Researcher: The site on this PepSY domain-containing protein from a Gammaproteobacteria bacterium mixes oily side chains with charged ones, across helices, strands and loops. How does a 77-residue minibinder cover the former without stranding the latter away from water?

The target sequence is: MVSPTWLLLPKLALAESDHDLARELKQAGDIMSLEKILEKAQQLHPGHVLEVELERKELRYIYEIETVDTRGNVWEMQFDAKTAELLNSNQEK

The starting binder is: MRRARAELSAFLSGGNTLEEYARAARELAAEIPDPEFRRRSVRFGIKLAWFHYQVDNDVDISFESFFASIMREIARQ

Modeller: We can compare each candidate with the reference, the best design so far. All structures and binding effects here are model predictions, not experimental findings.

Researcher: Take the binder substitutions S41T and R43M, in helix 3. S41 hydrogen-bonds to the backbone of target V49, while R43 has no steady partner.

Modeller: The modelled interaction gets much weaker, with no reliable pose. Threonine keeps a hydroxyl, but its extra methyl may crowd the target strand. R43M could also be responsible.

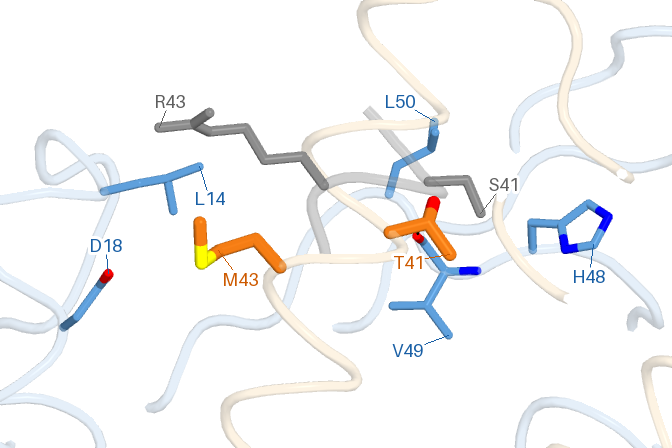
S41T and R43M near target L14, D18 and H48 to L50, with old side chains gray, new ones orange and target residues blue. In every panel, a dashed line is a polar contact in that particular model; the text follows the consensus of the predictions, so the two can differ.

Researcher: What about S41M with I32Q? Binder I32 is a loop residue resting on target H48.

Modeller: This candidate comes out far behind in the prediction and finds no dependable placement. Methionine may be too long for the serine's space, and glutamine makes a nonpolar contact polar.

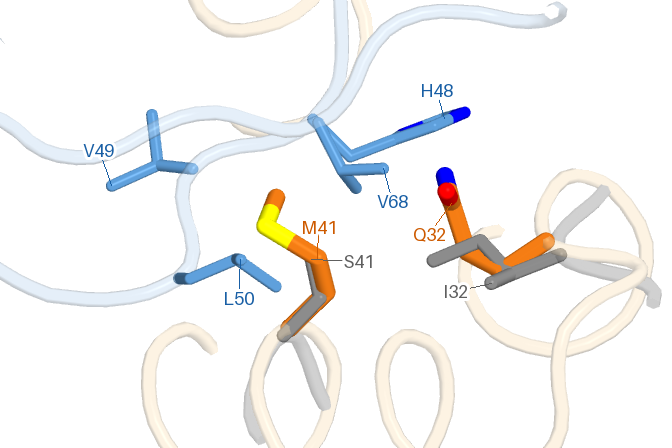
S41M and I32Q beside target H48, V49, L50 and V68.

Researcher: Consider L12H, E31T and F63G. Binder L12 lies against target E35 and L38, E31 meets target H48, and F63 has no regular contact.

Modeller: They are expected to reduce affinity. The pose shifts, H12 keeps only target L38, and T31 merely grazes target H48. Lost packing is a plausible cause, and G63, still out of contact, may destabilize helix 4.

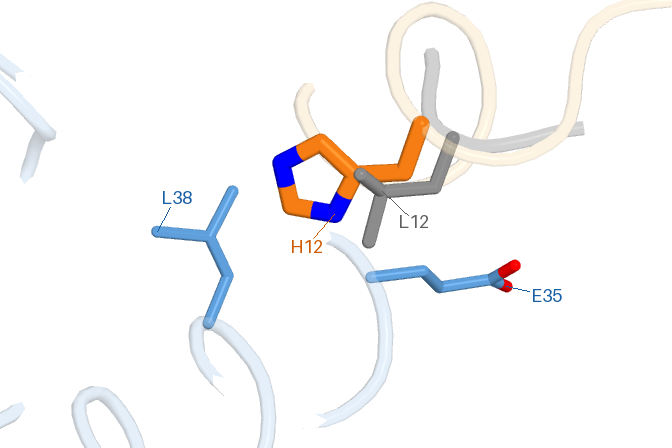
L12H beside target E35 and L38.

Researcher: And L8W, I32T and S41L? Binder L8 leans on target L38, while I32 and S41 meet target H48 and V49.

Modeller: The set is computed to be highly unfavorable, leaving the pose uncertain. Another larger side chain at 41 suggests crowding, although the bulky tryptophan or shorter threonine could contribute.

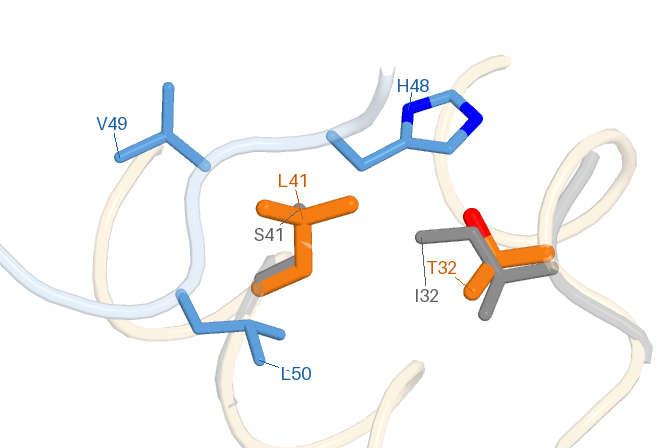
S41L and I32T near target H48, V49 and L50.

Researcher: What of L12F with F51I? Binder L12 touches target E35 and L38, and F51 touches target H19.

Modeller: The modelled interaction gets stronger, so this becomes the reference. In a shifted pose, F12 retains both partners, I51 brushes target K26 and I31, and binder H52 gains target I31. The broad ring may cover the target helix better, but neither substitution is tested alone.

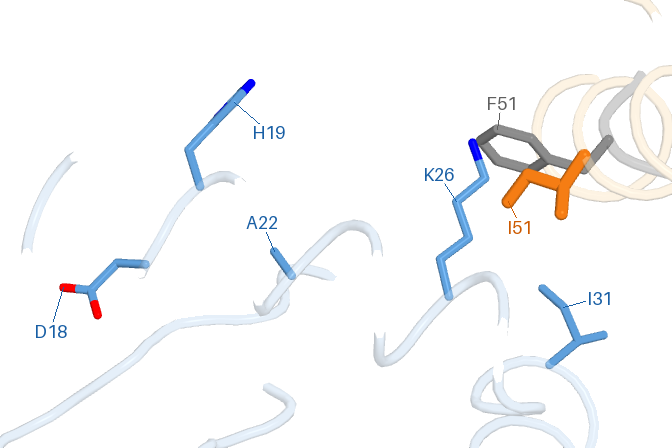
F51I among target D18, H19, A22, K26 and I31.

Researcher: Suppose we add A4R and S41A. Binder A4 has no steady contact, and S41 has its hydrogen bond to target V49.

Modeller: That is expected to enhance affinity, and both carry forward. R4 stays clear of the target, and A41 lightly touches target H48, V49 and L50. The binder moves, its K47 gaining target L21 as its H52 loses target I31. Small size may matter more at 41 than the hydrogen bond.

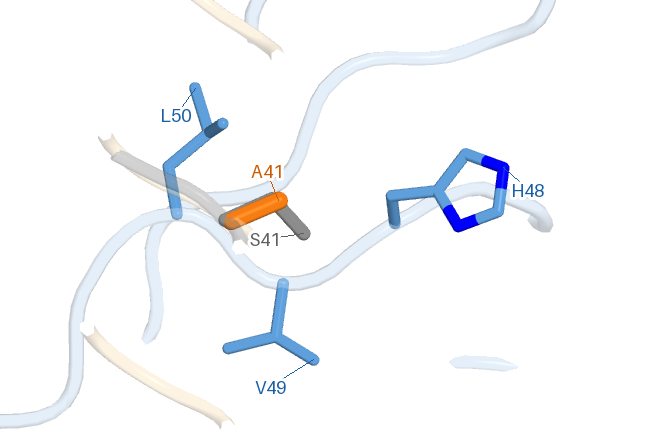
S41A facing target H48, V49 and L50.

Researcher: How do L28Y and A75L fare? Binder L28 sits against target H48, and A75 has no lasting partner.

Modeller: They come out behind in the prediction. Y28 keeps the packing and adds a hydrogen bond to target H48, while L75 stays uninvolved. However, binder E31 loses target H48 and binder R38 loses target W6, which may outweigh the new bond.

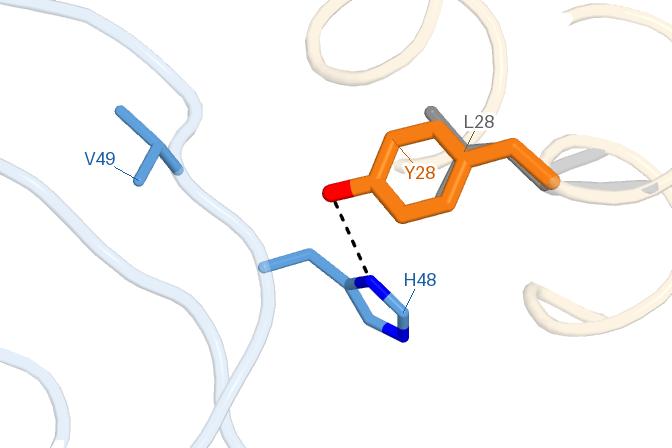
L28Y beside target H48 and V49.

Researcher: Take R43P with M71H. In this reference, binder R43 forms a salt bridge with target E16, and M71 skims target L7.

Modeller: A large reduction in affinity is expected, and no pose is trustworthy. Proline removes the charge and lacks the backbone NH that a helix needs, so it probably distorts helix 3. The histidine's share is unknown.

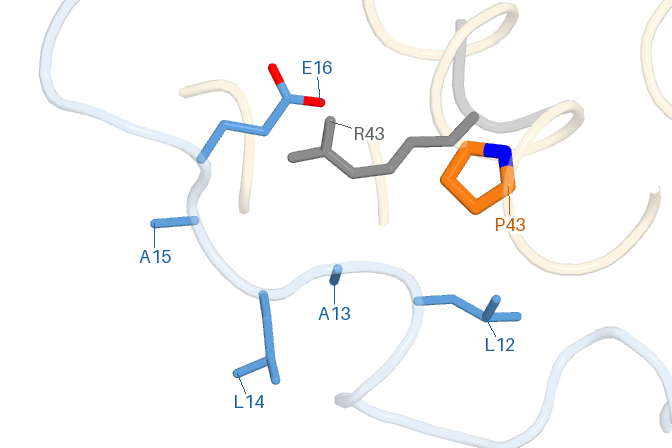
R43P near the target stretch from L12 to E16.

Researcher: What happens with F37V, V42L and F44A? Binder F37 covers target L50, V68 and V74, V42 meets target W6, and F44 covers target L38, V49 and V52.

Modeller: The modelled interaction is essentially unchanged, and the reference stays. V37 only grazes target L50 and V68, L42 loses contact, and A44 meets target V49 and L50. As the pose shifts, binder F12 trades target E35 for Q42 and V49, and binder R43 pairs with target E51. These gains may offset the lost rings and lost packing on target W6.

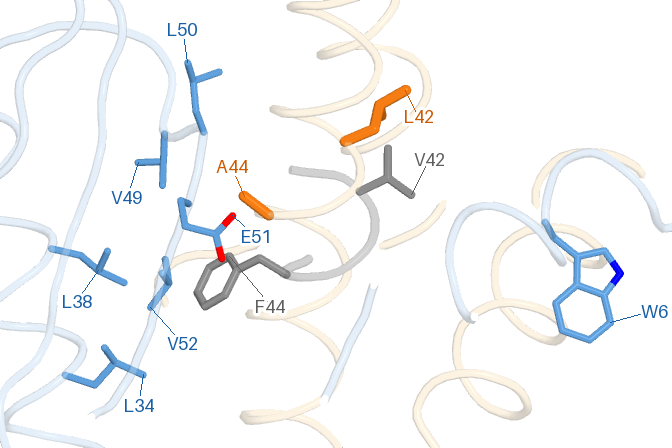
F44A and V42L with target W6, L38 and V49 to V52.

Researcher: And F37Y with R43V? Binder F37 has that same strand patch, and R43 its bridge to target E16.

Modeller: The pair is computed to be unfavorable. Y37 holds the patch and hydrogen-bonds to target K93, while V43 rests on target P10 and L14. The salt bridge disappears, as does binder R38's contact with target W6. Those losses, or valine's poor fit in helices, may explain it.

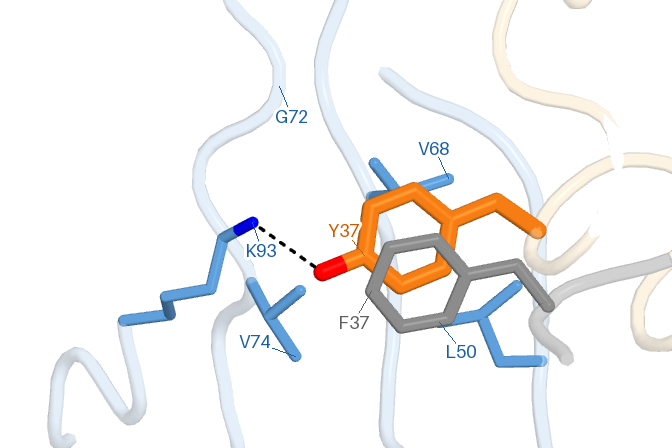
F37Y with target L50, V68, V74 and K93.

Researcher: Consider A41M and K47R. Binder A41 just reaches target H48, V49 and L50, and K47 lies along target L21.

Modeller: The candidate falls far behind in the prediction, without a credible pose. Arginine preserves the charge, so I suspect the methionine more: every residue larger than serine at 41 has accompanied this result, though never alone.

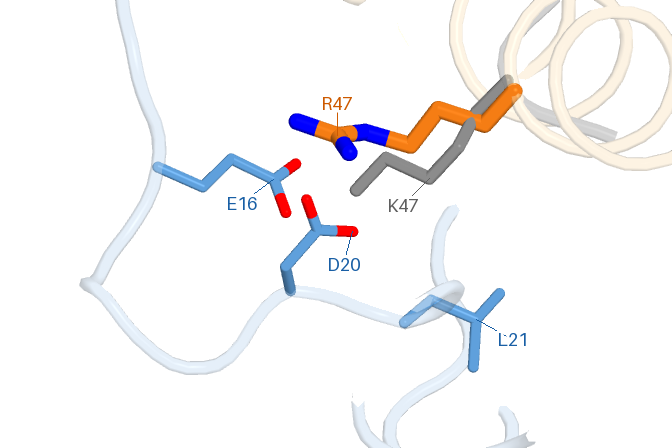
K47R near target E16, D20 and L21.

Researcher: What about E31L, F37W and F44Y? Binder E31 touches target H48, F37 target L50, V68 and V74, and F44 target L38, V49 and V52.

Modeller: The modelled interaction becomes far weaker, and the placement is unresolved. Tryptophan may overfill its patch, or tyrosine may bury a hydroxyl among nonpolar groups. Their effects cannot be separated from E31L.

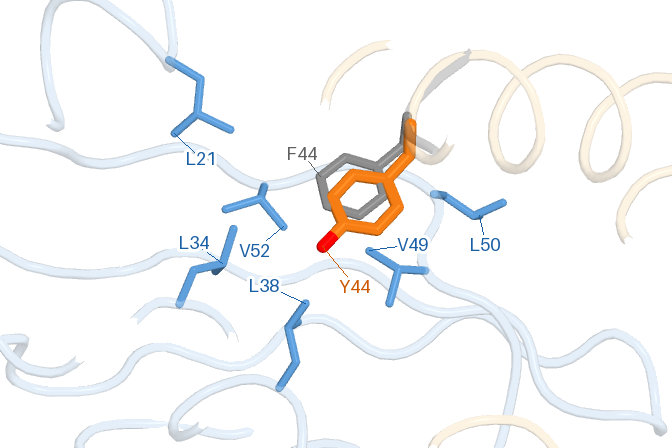
F44Y amid target L34, L38, V49 and V52.

Researcher: Take A10E, K47L and H52N. Binder K47 contacts target L21, while A10 and H52 have no steady partners.

Modeller: They are computed to be favorable and give a new reference. E10 makes no steady contact, L47 brushes target L14, D18 and L21, and N52 brushes target I31. The pose shifts, bringing binder F12 onto target I31, W50 onto target L14 and Q54 onto target K26. The benefit may come from this reseating more than from the new side chains' own contacts.

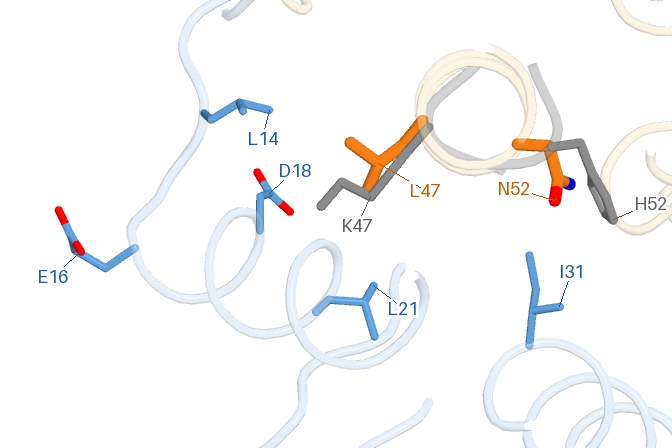
K47L and H52N with target L14, D18, L21 and I31.

Researcher: And L47Y with L48Q? Binder L47 has those light contacts, and L48 just reaches target L25.

Modeller: They are expected to reduce affinity sharply, and no convincing pose emerges. Even light contacts may lie in tight, oily spaces that suit neither a large ring nor a polar amide.

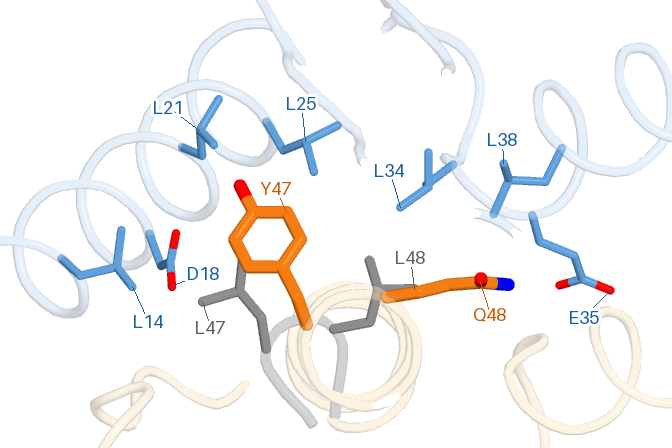
L47Y and L48Q near target L14, D18, L21 and L25.

Researcher: How about F12H and R40F? Binder F12 spans target I31, L34, E35 and L38. R40 lies on target L50 and forms salt bridges with target E51 and E66.

Modeller: This comes out far behind in the prediction, with no settled pose. Both plausibly mismatch their surroundings: histidine brings polarity to a mostly oily patch, and phenylalanine leaves acidic groups without their partner.

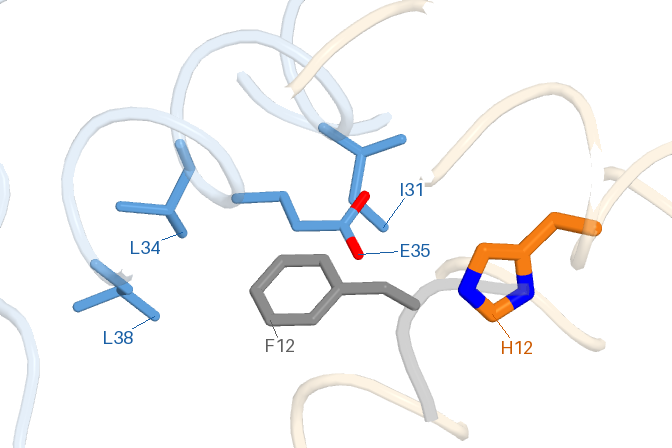
F12H facing target I31, L34, E35 and L38.

Researcher: Consider F44L and V55L. Binder F44 now rests on target V49 and V52, and V55 on target K26.

Modeller: The pair is computed to be very unfavorable, and the pose is in doubt. Both positions stay nonpolar, so shape may matter. Still, an earlier candidate tolerates alanine at 44, so losing the ring is not a sufficient explanation.

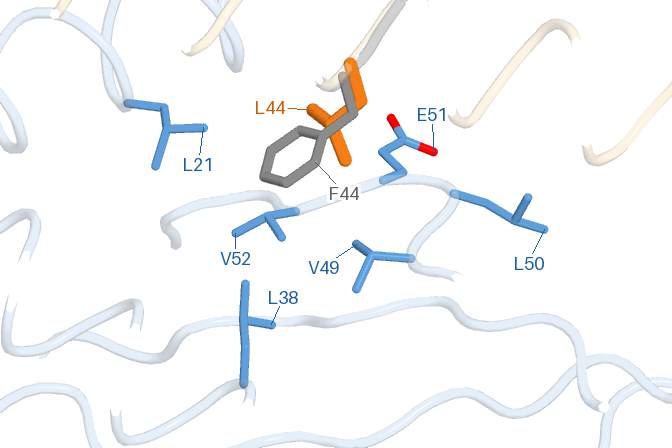
F44L near target L38, V49, L50 and V52.

Researcher: What of F12I with V55F? Binder F12 covers the target helix from I31 to L38, and V55 meets target K26.

Modeller: The modelled interaction gets much weaker. I12 keeps only target E35, and F55 has no steady contact. Binder I51, Q54 and E64 lose target L25, K26 and L12, respectively. New contacts, including binder L8 on target L38 and a hydrogen bond from binder E31 to target H48, apparently cannot compensate. Isoleucine may cover too little, or F55 may not fit.

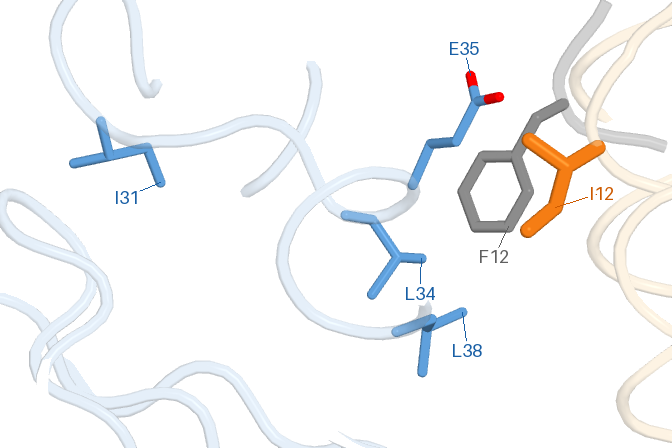
F12I with target I31, L34, E35 and L38.

Researcher: Which design is best overall?

Modeller: The one carrying A4R, A10E, L12F, S41A, K47L, F51I and H52N. It comes out far ahead of the start in the prediction, with a confidently modelled interface.

Its sequence is: MRRRRAELSEFFSGGNTLEEYARAARELAAEIPDPEFRRRAVRFGILLAWINYQVDNDVDISFESFFASIMREIARQ

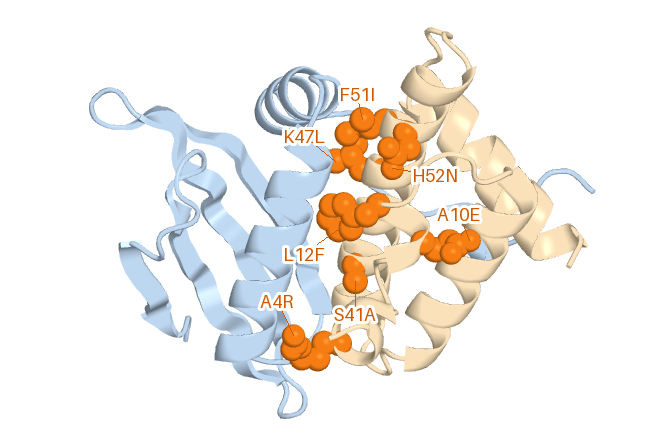
The final complex, with the target pale blue, the binder pale orange and side chains that differ from the start as orange spheres.

Researcher: So what does this target want from a binder?

Modeller: The predictions favor broad nonpolar packing with well-placed charges. Binder F12 covers target I31, L34, E35 and L38. Binder F37 and F44 cover the target strands, although one candidate does about as well with smaller residues there. Binder R40 pairs with target E51 and E66, while binder R43 pairs with target D18 and hydrogen-bonds to the backbone of target K11 and A13.

Binder W50, I51, Q54 and V55 line the target helix from A22 to K26, and nonpolar F63, F67, M71 and I74 meet the target's stretch from W6 to L14.

The favored pattern is an aromatic hydrocarbon ring at binder position 12, alanine at 41, arginines at 40 and 43, and modest nonpolar side chains at 47, 48 and 55. The predictions argue against bulk at 41 or 55, histidine at 12, proline in helix 3, and hydrogen bonds gained at the cost of existing contacts. Because the substitutions come in groups, each single-position preference remains an inference.